# Designing a minibinder against a Limnospira tetratricopeptide repeat protein

A single tryptophan stood out at this site, with leucines around it and arginines and glutamates farther out. It belonged to our target, a tetratricopeptide repeat protein from an unclassified Limnospira, or possibly one domain of that protein.

The target sequence: LASSWGVLGDIQRNRGNWDEAERLYQQSLALRTELGDRSGMAESWGQLGDIQRLRGNWDEAERLFQQSLALSTELGDRAGMASSWGVLGDIQRNRGNWEEAERLYQQC

The starting minibinder, 94 residues long: SEVRKRVEAVKEAADEYEEIVEEGGESEEDEEEKDKLAIKIKDNLLLILKSGDFEAAEEAIEYVNGIAEKHNIAILKLIVKEAKQFLAAKKAAQ

Predicted starting complex, target first:
């Protein structure tokens, strides 16, 4: 289910307006948290993680994608799980943790 | 009031969006302006919804919906759909 926060945030991200994209994703997360939309929260954490990854903030990106993965796993959202495993693998590879990266990629 | 100002901001942004669409604006500048207007609409709708003034929210939502449906504008239709969902959730929690 596409959301307007995701659409508008993605557009700003692709235009290079990463601060505005982050603001839009944070707004979505805050509202989804207030309303108990757990599937949406996982999506928002992944979107925020992607912004941090683009900025090179690897620790924060990992934290956000781990949160997204944990919730996707609880919800049985296999597509969200696969997406998070792929990005987490990329993060571990960039950190030189090749065995952990391979393990994460095989989870996809 | 603050809520009424936000309702008017939504209507004005929706009108500006419609004007660009009716003039056939397809330039990169026109697309960027439409995106900014969509963001402005969503930001103000969120604040109206958080205020608890459900009549103001319904008024603003229906105004945007009219333009979104008239011109088949996907992003505005999505904003309206989400705003209606949030309004319904807020009413149920009341």
């Amino acid at each position: 289910l596409a959301s307007s926060w995701g659409v508008l945030g993605d557009i700003q991200r692709n235009r290079g307006n990463w601060d505005e994209a982050e603001r839009l994703y944070q707004q979505s997360l805050a509202l989804r948290t207030e309303l108990g939309d757990r599937s949406g929260m996982a999506e928002s954490w992944g979107q925020l993680g992607d912004i941090q990854r683009l900025r090179g903030n690897w620790d924060e990106a990992e934290r956000l994608f781990q949160q997204s993965l944990a919730l996707s796993t609880e919800l049985g959202d296999r597509a969200g799980m696969a997406s998070s495993w792929g990005v987490l693998g990329d993060i571990q590879r960039n950190r030189g943790n090749w065995e952990e990266a391979e393990r994460l990629y095989q989870q996809c | 009031s603050e809520v009424r100002k936000r309702v008017e901001a939504v209507k004005e942004a929706a009108d500006e969006y419609e004007e660009i669409v009716e003039e056939g604006g397809e330039s990169e500048e026109d697309e960027e302006e439409k995106d900014k207007l969509a963001i402005k609409i969503k930001d103000n709708l969120l604040l109206i919804l958080k205020s608890g003034d459900f009549e103001a929210a319904e008024e603003a939502i229906e105004y945007v919906n009219g333009i979104a449906e008239k011109h088949n504008i996907a992003i505005l239709k999505l904003i309206v759909k989400e705003a209606k969902q949030f309004l319904a959730a807020k009413k149920a929690a009341q």

All structures and effects on binding were computed, not measured, and may be mistaken.

The binder approached with two helices. Along helix 2, Asp35 and Asp43 formed salt bridges with the target's Arg15 and Arg23, Ile39 lay against its Leu8, Gln12 and Leu24, and Lys42 and Leu46 met the tryptophan, Trp5. Along helix 4, Ile75, Leu78 and Glu82 gathered around the target's Ser4, while Phe86 covered its Leu31 and Leu35.

## I79M + E82N + F86I

These three helix 4 replacements left the modelled likelihood of binding about where it was. Asn82 kept the glutamate's hydrogen bonds to the target's Ser4 and exchanged packing on Ser3 and Ser4 for Trp5. Ile86 traded the target's Leu35 for Trp5, and Met79 only grazed the surface. We stayed with the starting design.

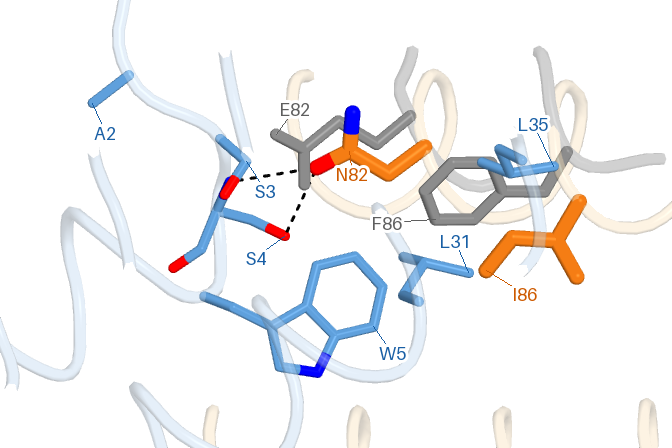
E82N + F86I near the target's Ser4, Trp5, Leu31 and Leu35, with old side chains gray, new ones orange and target residues blue. Dashes in these pictures mark polar contacts in a single prediction; the description keeps to bonds found in a majority of the models.

## I79V

By the model, I79V was no more or less likely to bind. Isoleucine had only brushed the target's Ser4, and valine did the same, so the missing carbon probably had little to do. Ile79 stayed.

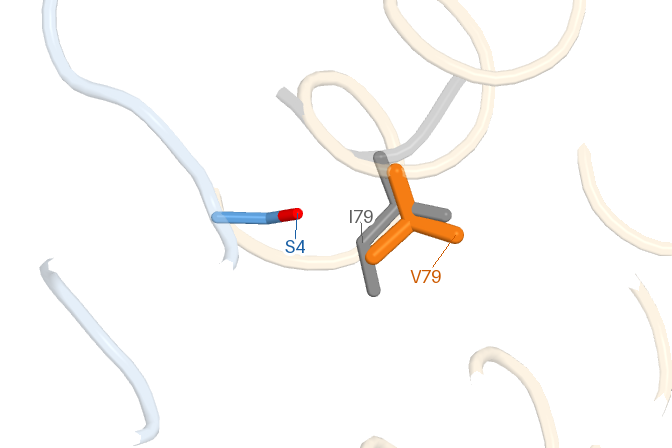
I79V beside the target's Ser4.

## E32F + A38V + K81N

This trio made binding far less likely in the model. No reliable pose emerged. Glu32 had rested against the target's Arg15, where phenylalanine would remove a complementary charge, while Ala38 and Lys81 had hardly reached its Leu8 and Leu1. We could not single out a cause.

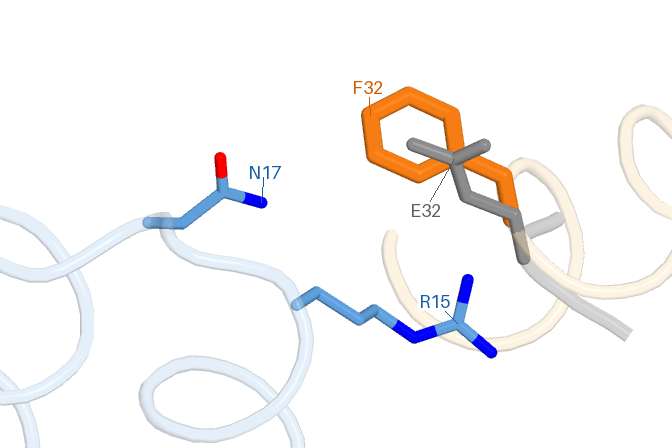
E32F with the target's Arg15 and Asn17.

## I39Y + L46R + K81R

The model rated this design far less likely to bind, and could not place it confidently. Tyrosine may have been too bulky for Ile39's seat among the target's Leu8, Gln12 and Leu24. Arginine at 46 brought charge to where leucine had met the target's Trp5 and Leu31. Either was plausible, though the peripheral K81R could not be excluded.

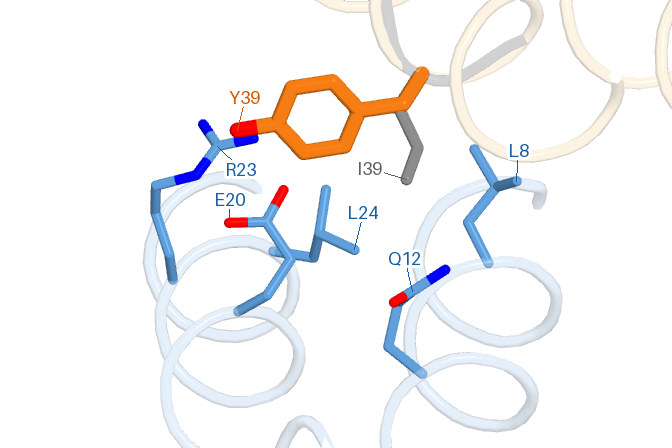
I39Y laid onto the earlier design's pose, among the target's Leu8, Gln12, Glu20, Arg23 and Leu24.

## E82N + F86I

With just this pair, the predicted chance of binding was essentially unchanged. Again Asn82 preserved the hydrogen bonds to the target's Ser4, and Ile86 met its Trp5 and Leu31. A neutral amide could apparently stand in for the acid, and Met79 had evidently added little to this pair. Neither replacement was kept.

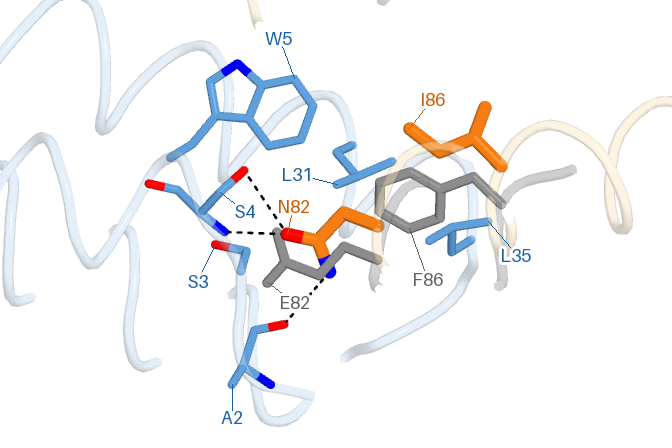
E82N + F86I with the target's Ser3, Ser4, Trp5, Leu31 and Leu35.

## F86L

F86L made no real difference to the model's odds of binding. Leucine held on to the target's Leu31 and let go of Leu35, suggesting that this hydrophobic patch did not require a ring. Phe86 remained.

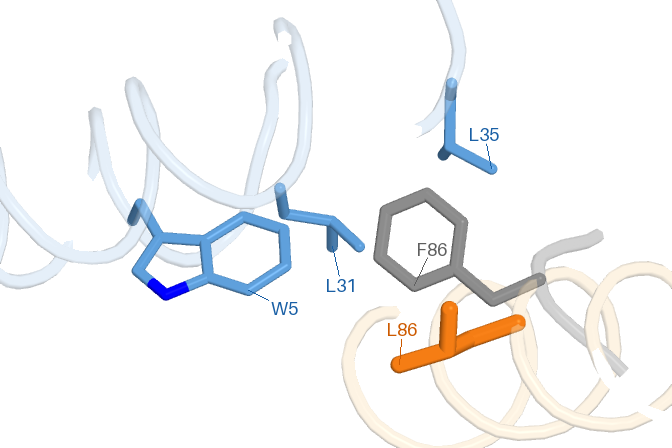
F86L facing the target's Trp5, Leu31 and Leu35.

## K50A

The alanine variant was about as likely to bind, by the model. Lys50, on helix 2, had made only glancing contact with the target's Glu34, and alanine made no lasting contact. Those opposite charges seemingly contributed little, and the starting design still stood.

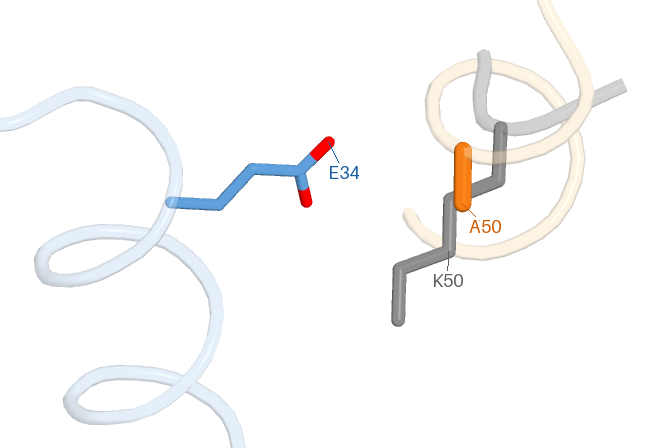
K50A near the target's Glu34.

## K5D + G66E + F86K

Binding became far less likely, by the model, and no dependable pose was found. Binder positions 5 and 66, on helices 1 and 3, had not engaged the target. Lysine at 86 put a charge where phenylalanine had covered the target's Leu31 and Leu35, a plausible mismatch, although the other replacements might have disturbed the binder itself.

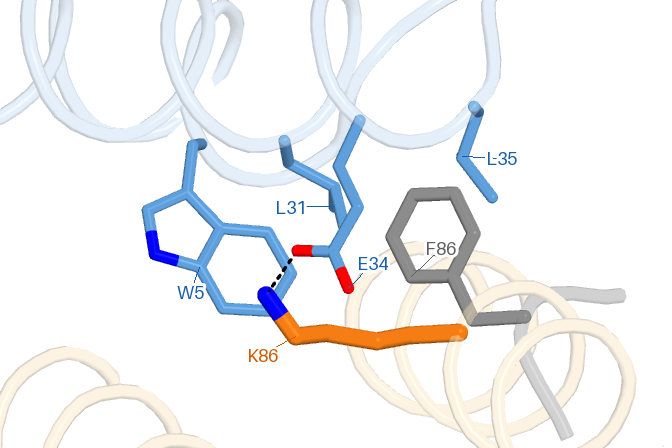
F86K with the target's Trp5, Leu31, Glu34 and Leu35.

## L46F + F86I

This pair was far more likely to bind, by the model, and became the best design so far. Leu46 had touched the target's Trp5, Gln27 and Leu31, whereas Phe46 concentrated on Trp5. Ile86 only skimmed the target's Leu31. Asp43 gained a hydrogen bond to that tryptophan, while Lys90 lost its salt bridge to the target's Glu34.

Aromatic rings pack well together, and F86I had appeared in neutral designs, so Phe46 was the likelier source of the gain. It was never tested alone, however, and both were carried forward.

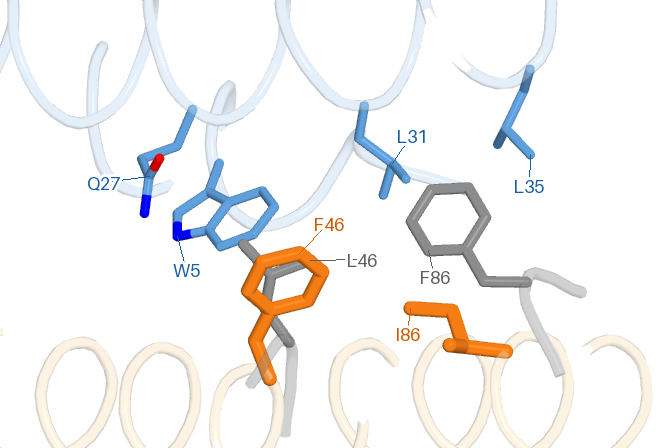
L46F + F86I around the target's Trp5, Gln27, Leu31 and Leu35.

## A9E + K42A + L45V

The model judged this combination more likely to bind, and all three replacements joined the best design so far. Lys42 had hydrogen-bonded to the target's Ser4 and leaned on Trp5, while alanine touched its Leu1, Trp5 and Leu8 only lightly. Positions 9 and 45 made no steady contact before or after.

Meanwhile, Phe46 and Glu82 reached the target's Leu1, and Asp43 bonded to its Gln27. Removing the long lysine may have let the surfaces settle together, but its share could not be separated.

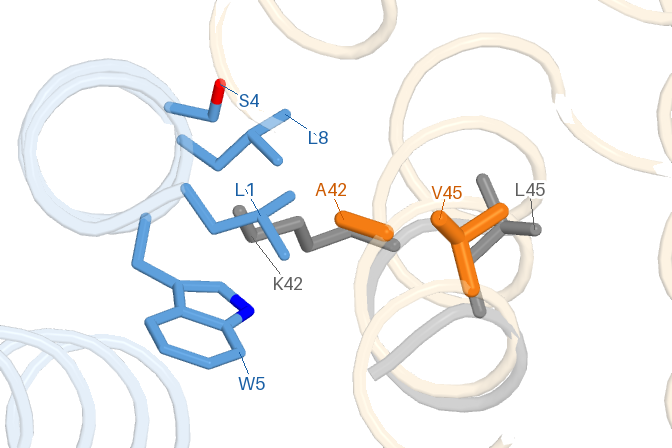
K42A + L45V near the target's Leu1, Ser4, Trp5 and Leu8.

## D43E

D43E lowered the modelled likelihood of binding and was dropped. Aspartate had combined a salt bridge to the target's Arg23 with hydrogen bonds to its Trp5 and Gln27. Glutamate kept only the salt bridge. The charge was identical, so the extra methylene probably carried the carboxylate out of position.

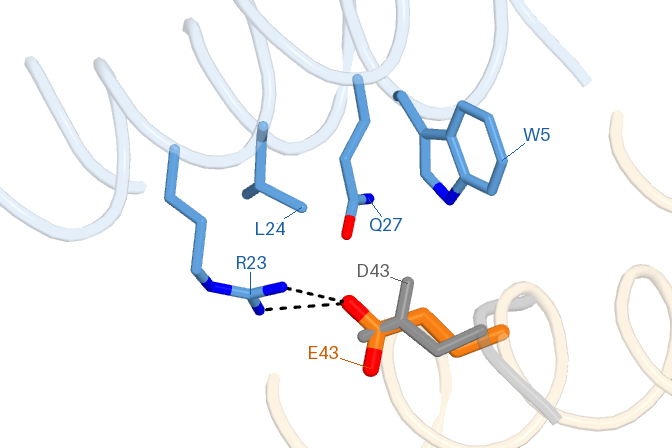
D43E among the target's Trp5, Arg23, Leu24 and Gln27.

## L78N + I79Q

With two amides on helix 4, the design was less likely to bind, by the model. Leu78 had packed against the target's Ser3 and Ser4, but asparagine scarcely reached Ser4, and Gln79 remained as marginal as isoleucine. Ile75 also lost the target's Val7 and Leu8. This stretch seemed to prefer nonpolar side chains, and we kept the earlier ones.

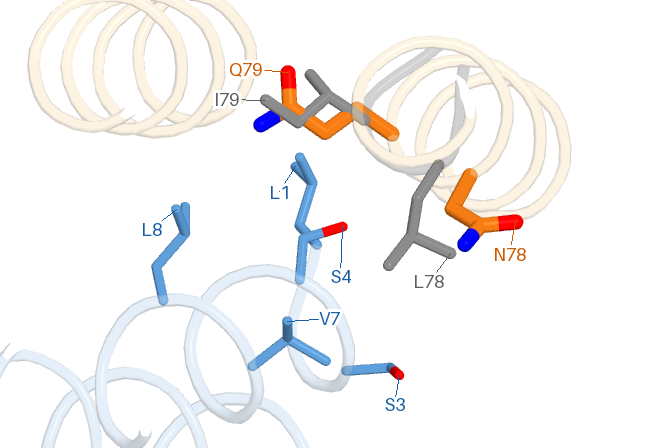
L78N + I79Q with the target's Leu1, Ser3, Ser4, Val7 and Leu8.

## F46I + E82I

Here the predicted likelihood of binding fell sharply, leaving no trustworthy pose. Phe46 had covered the target's Leu1, Trp5 and Leu31, and Glu82 had hydrogen-bonded to its Leu1, Ser3 and Ser4. Isoleucine offered neither a ring nor side-chain hydrogen bonding, so either loss, or both, could have been responsible.

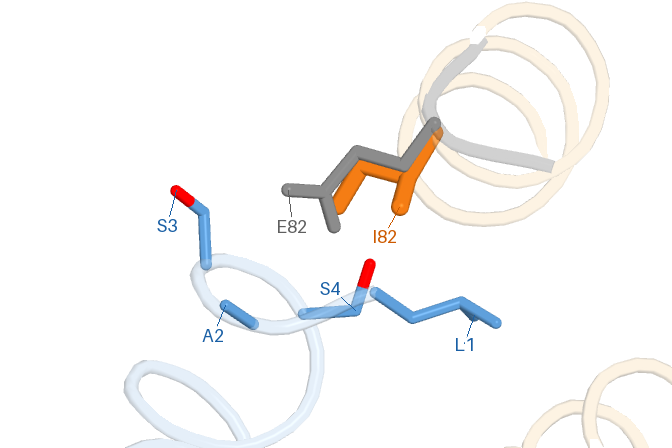
E82I, from the variant laid onto the earlier design's pose, beside the target's Leu1, Ala2, Ser3 and Ser4.

## A42K + D43E

The model found this pair less likely to bind than the best design so far. Lys42 recovered its hydrogen bond to the target's Ser4, but Glu43 again lacked the bonds to Trp5 and Gln27, and now sat near the target's like-charged Glu20. D43E had already hurt alone, so we learned only that lysine did not rescue it.

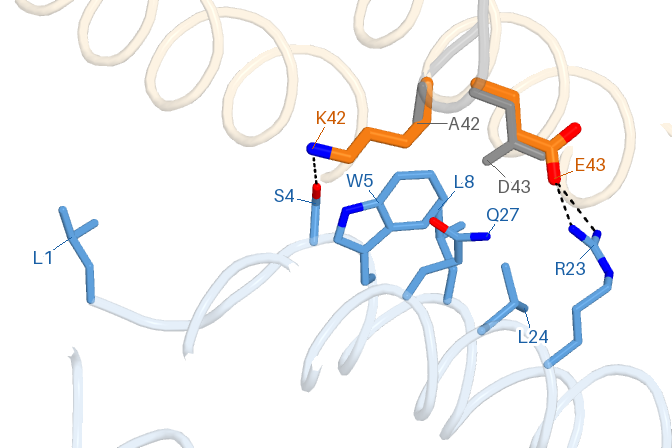
A42K + D43E with the target's Ser4, Trp5, Leu8, Arg23 and Gln27.

## I79M

On its own, I79M was more likely to bind, by the model, and became the best design so far. Isoleucine had only brushed the target's Leu1 and Ser4, whereas the longer, flexible methionine packed against Ser4 and Trp5. The backbone of Ala42 took up a hydrogen bond to that tryptophan as Asp43 gave one up, and Glu32 gained a salt bridge to the target's Arg15.

Why had methionine not helped earlier? Its neighbors were different then, and perhaps removing Lys42 had opened a path to the ring.

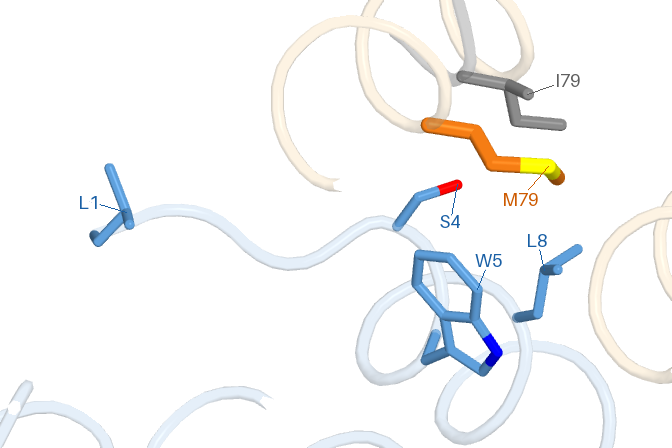
I79M near the target's Leu1, Ser4, Trp5 and Leu8.

## D35Y

Tyrosine at this position made the design far less likely to bind, by the model. Asp35 had formed a salt bridge with the target's Arg15. Tyr35 instead met its Leu8, Gln12 and Leu24 and hydrogen-bonded to Glu20. The pose shifted, Glu32 stopped packing against that arginine, and Ala42 lost its bond to the tryptophan. The new contacts apparently could not replace the charged anchor, and Asp35 stayed.

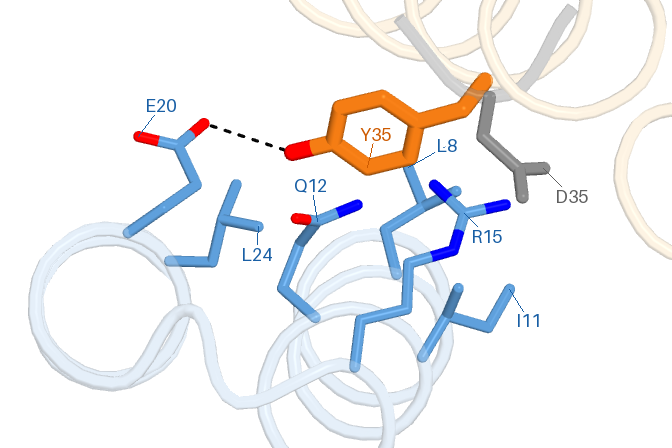
D35Y among the target's Leu8, Gln12, Arg15, Glu20 and Leu24.

## What the target wanted

The best design overall carried A9E + K42A + L45V + L46F + I79M + F86I. By the model, it was far more likely to bind than the start, with a confidently predicted interface.

Its sequence: SEVRKRVEEVKEAADEYEEIVEEGGESEEDEEEKDKLAIKIADNVFLILKSGDFEAAEEAIEYVNGIAEKHNIAILKLMVKEAKQILAAKKAAQ

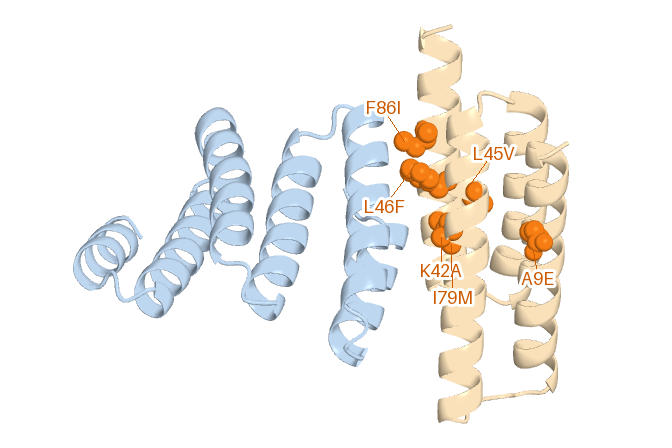
The final complex, with the target pale blue, the binder pale orange and side chains that differ from the start as orange spheres.

The predictions favored a nonpolar enclosure for the target's Trp5: an aromatic ring at binder position 46, methionine at 79 and, less certainly, a small residue at 42. Ile39, Ile75 and Leu78 continued that surface toward the target's Leu8 and Ser4, while position 86 accepted several hydrophobic side chains over its Leu31.

Around this core, they favored acids at 32 and 35 facing the target's Arg15, aspartate at 43 for its Arg23 and Gln27, and a hydrogen-bonding side chain at 82 for its Ser4. The clearest things to avoid were tyrosine at 35 and a longer acid at 43. Combined replacements also cautioned against charge at 46 or 86, extra bulk at 39, amides at 78 and 79, and a nonpolar residue at 82.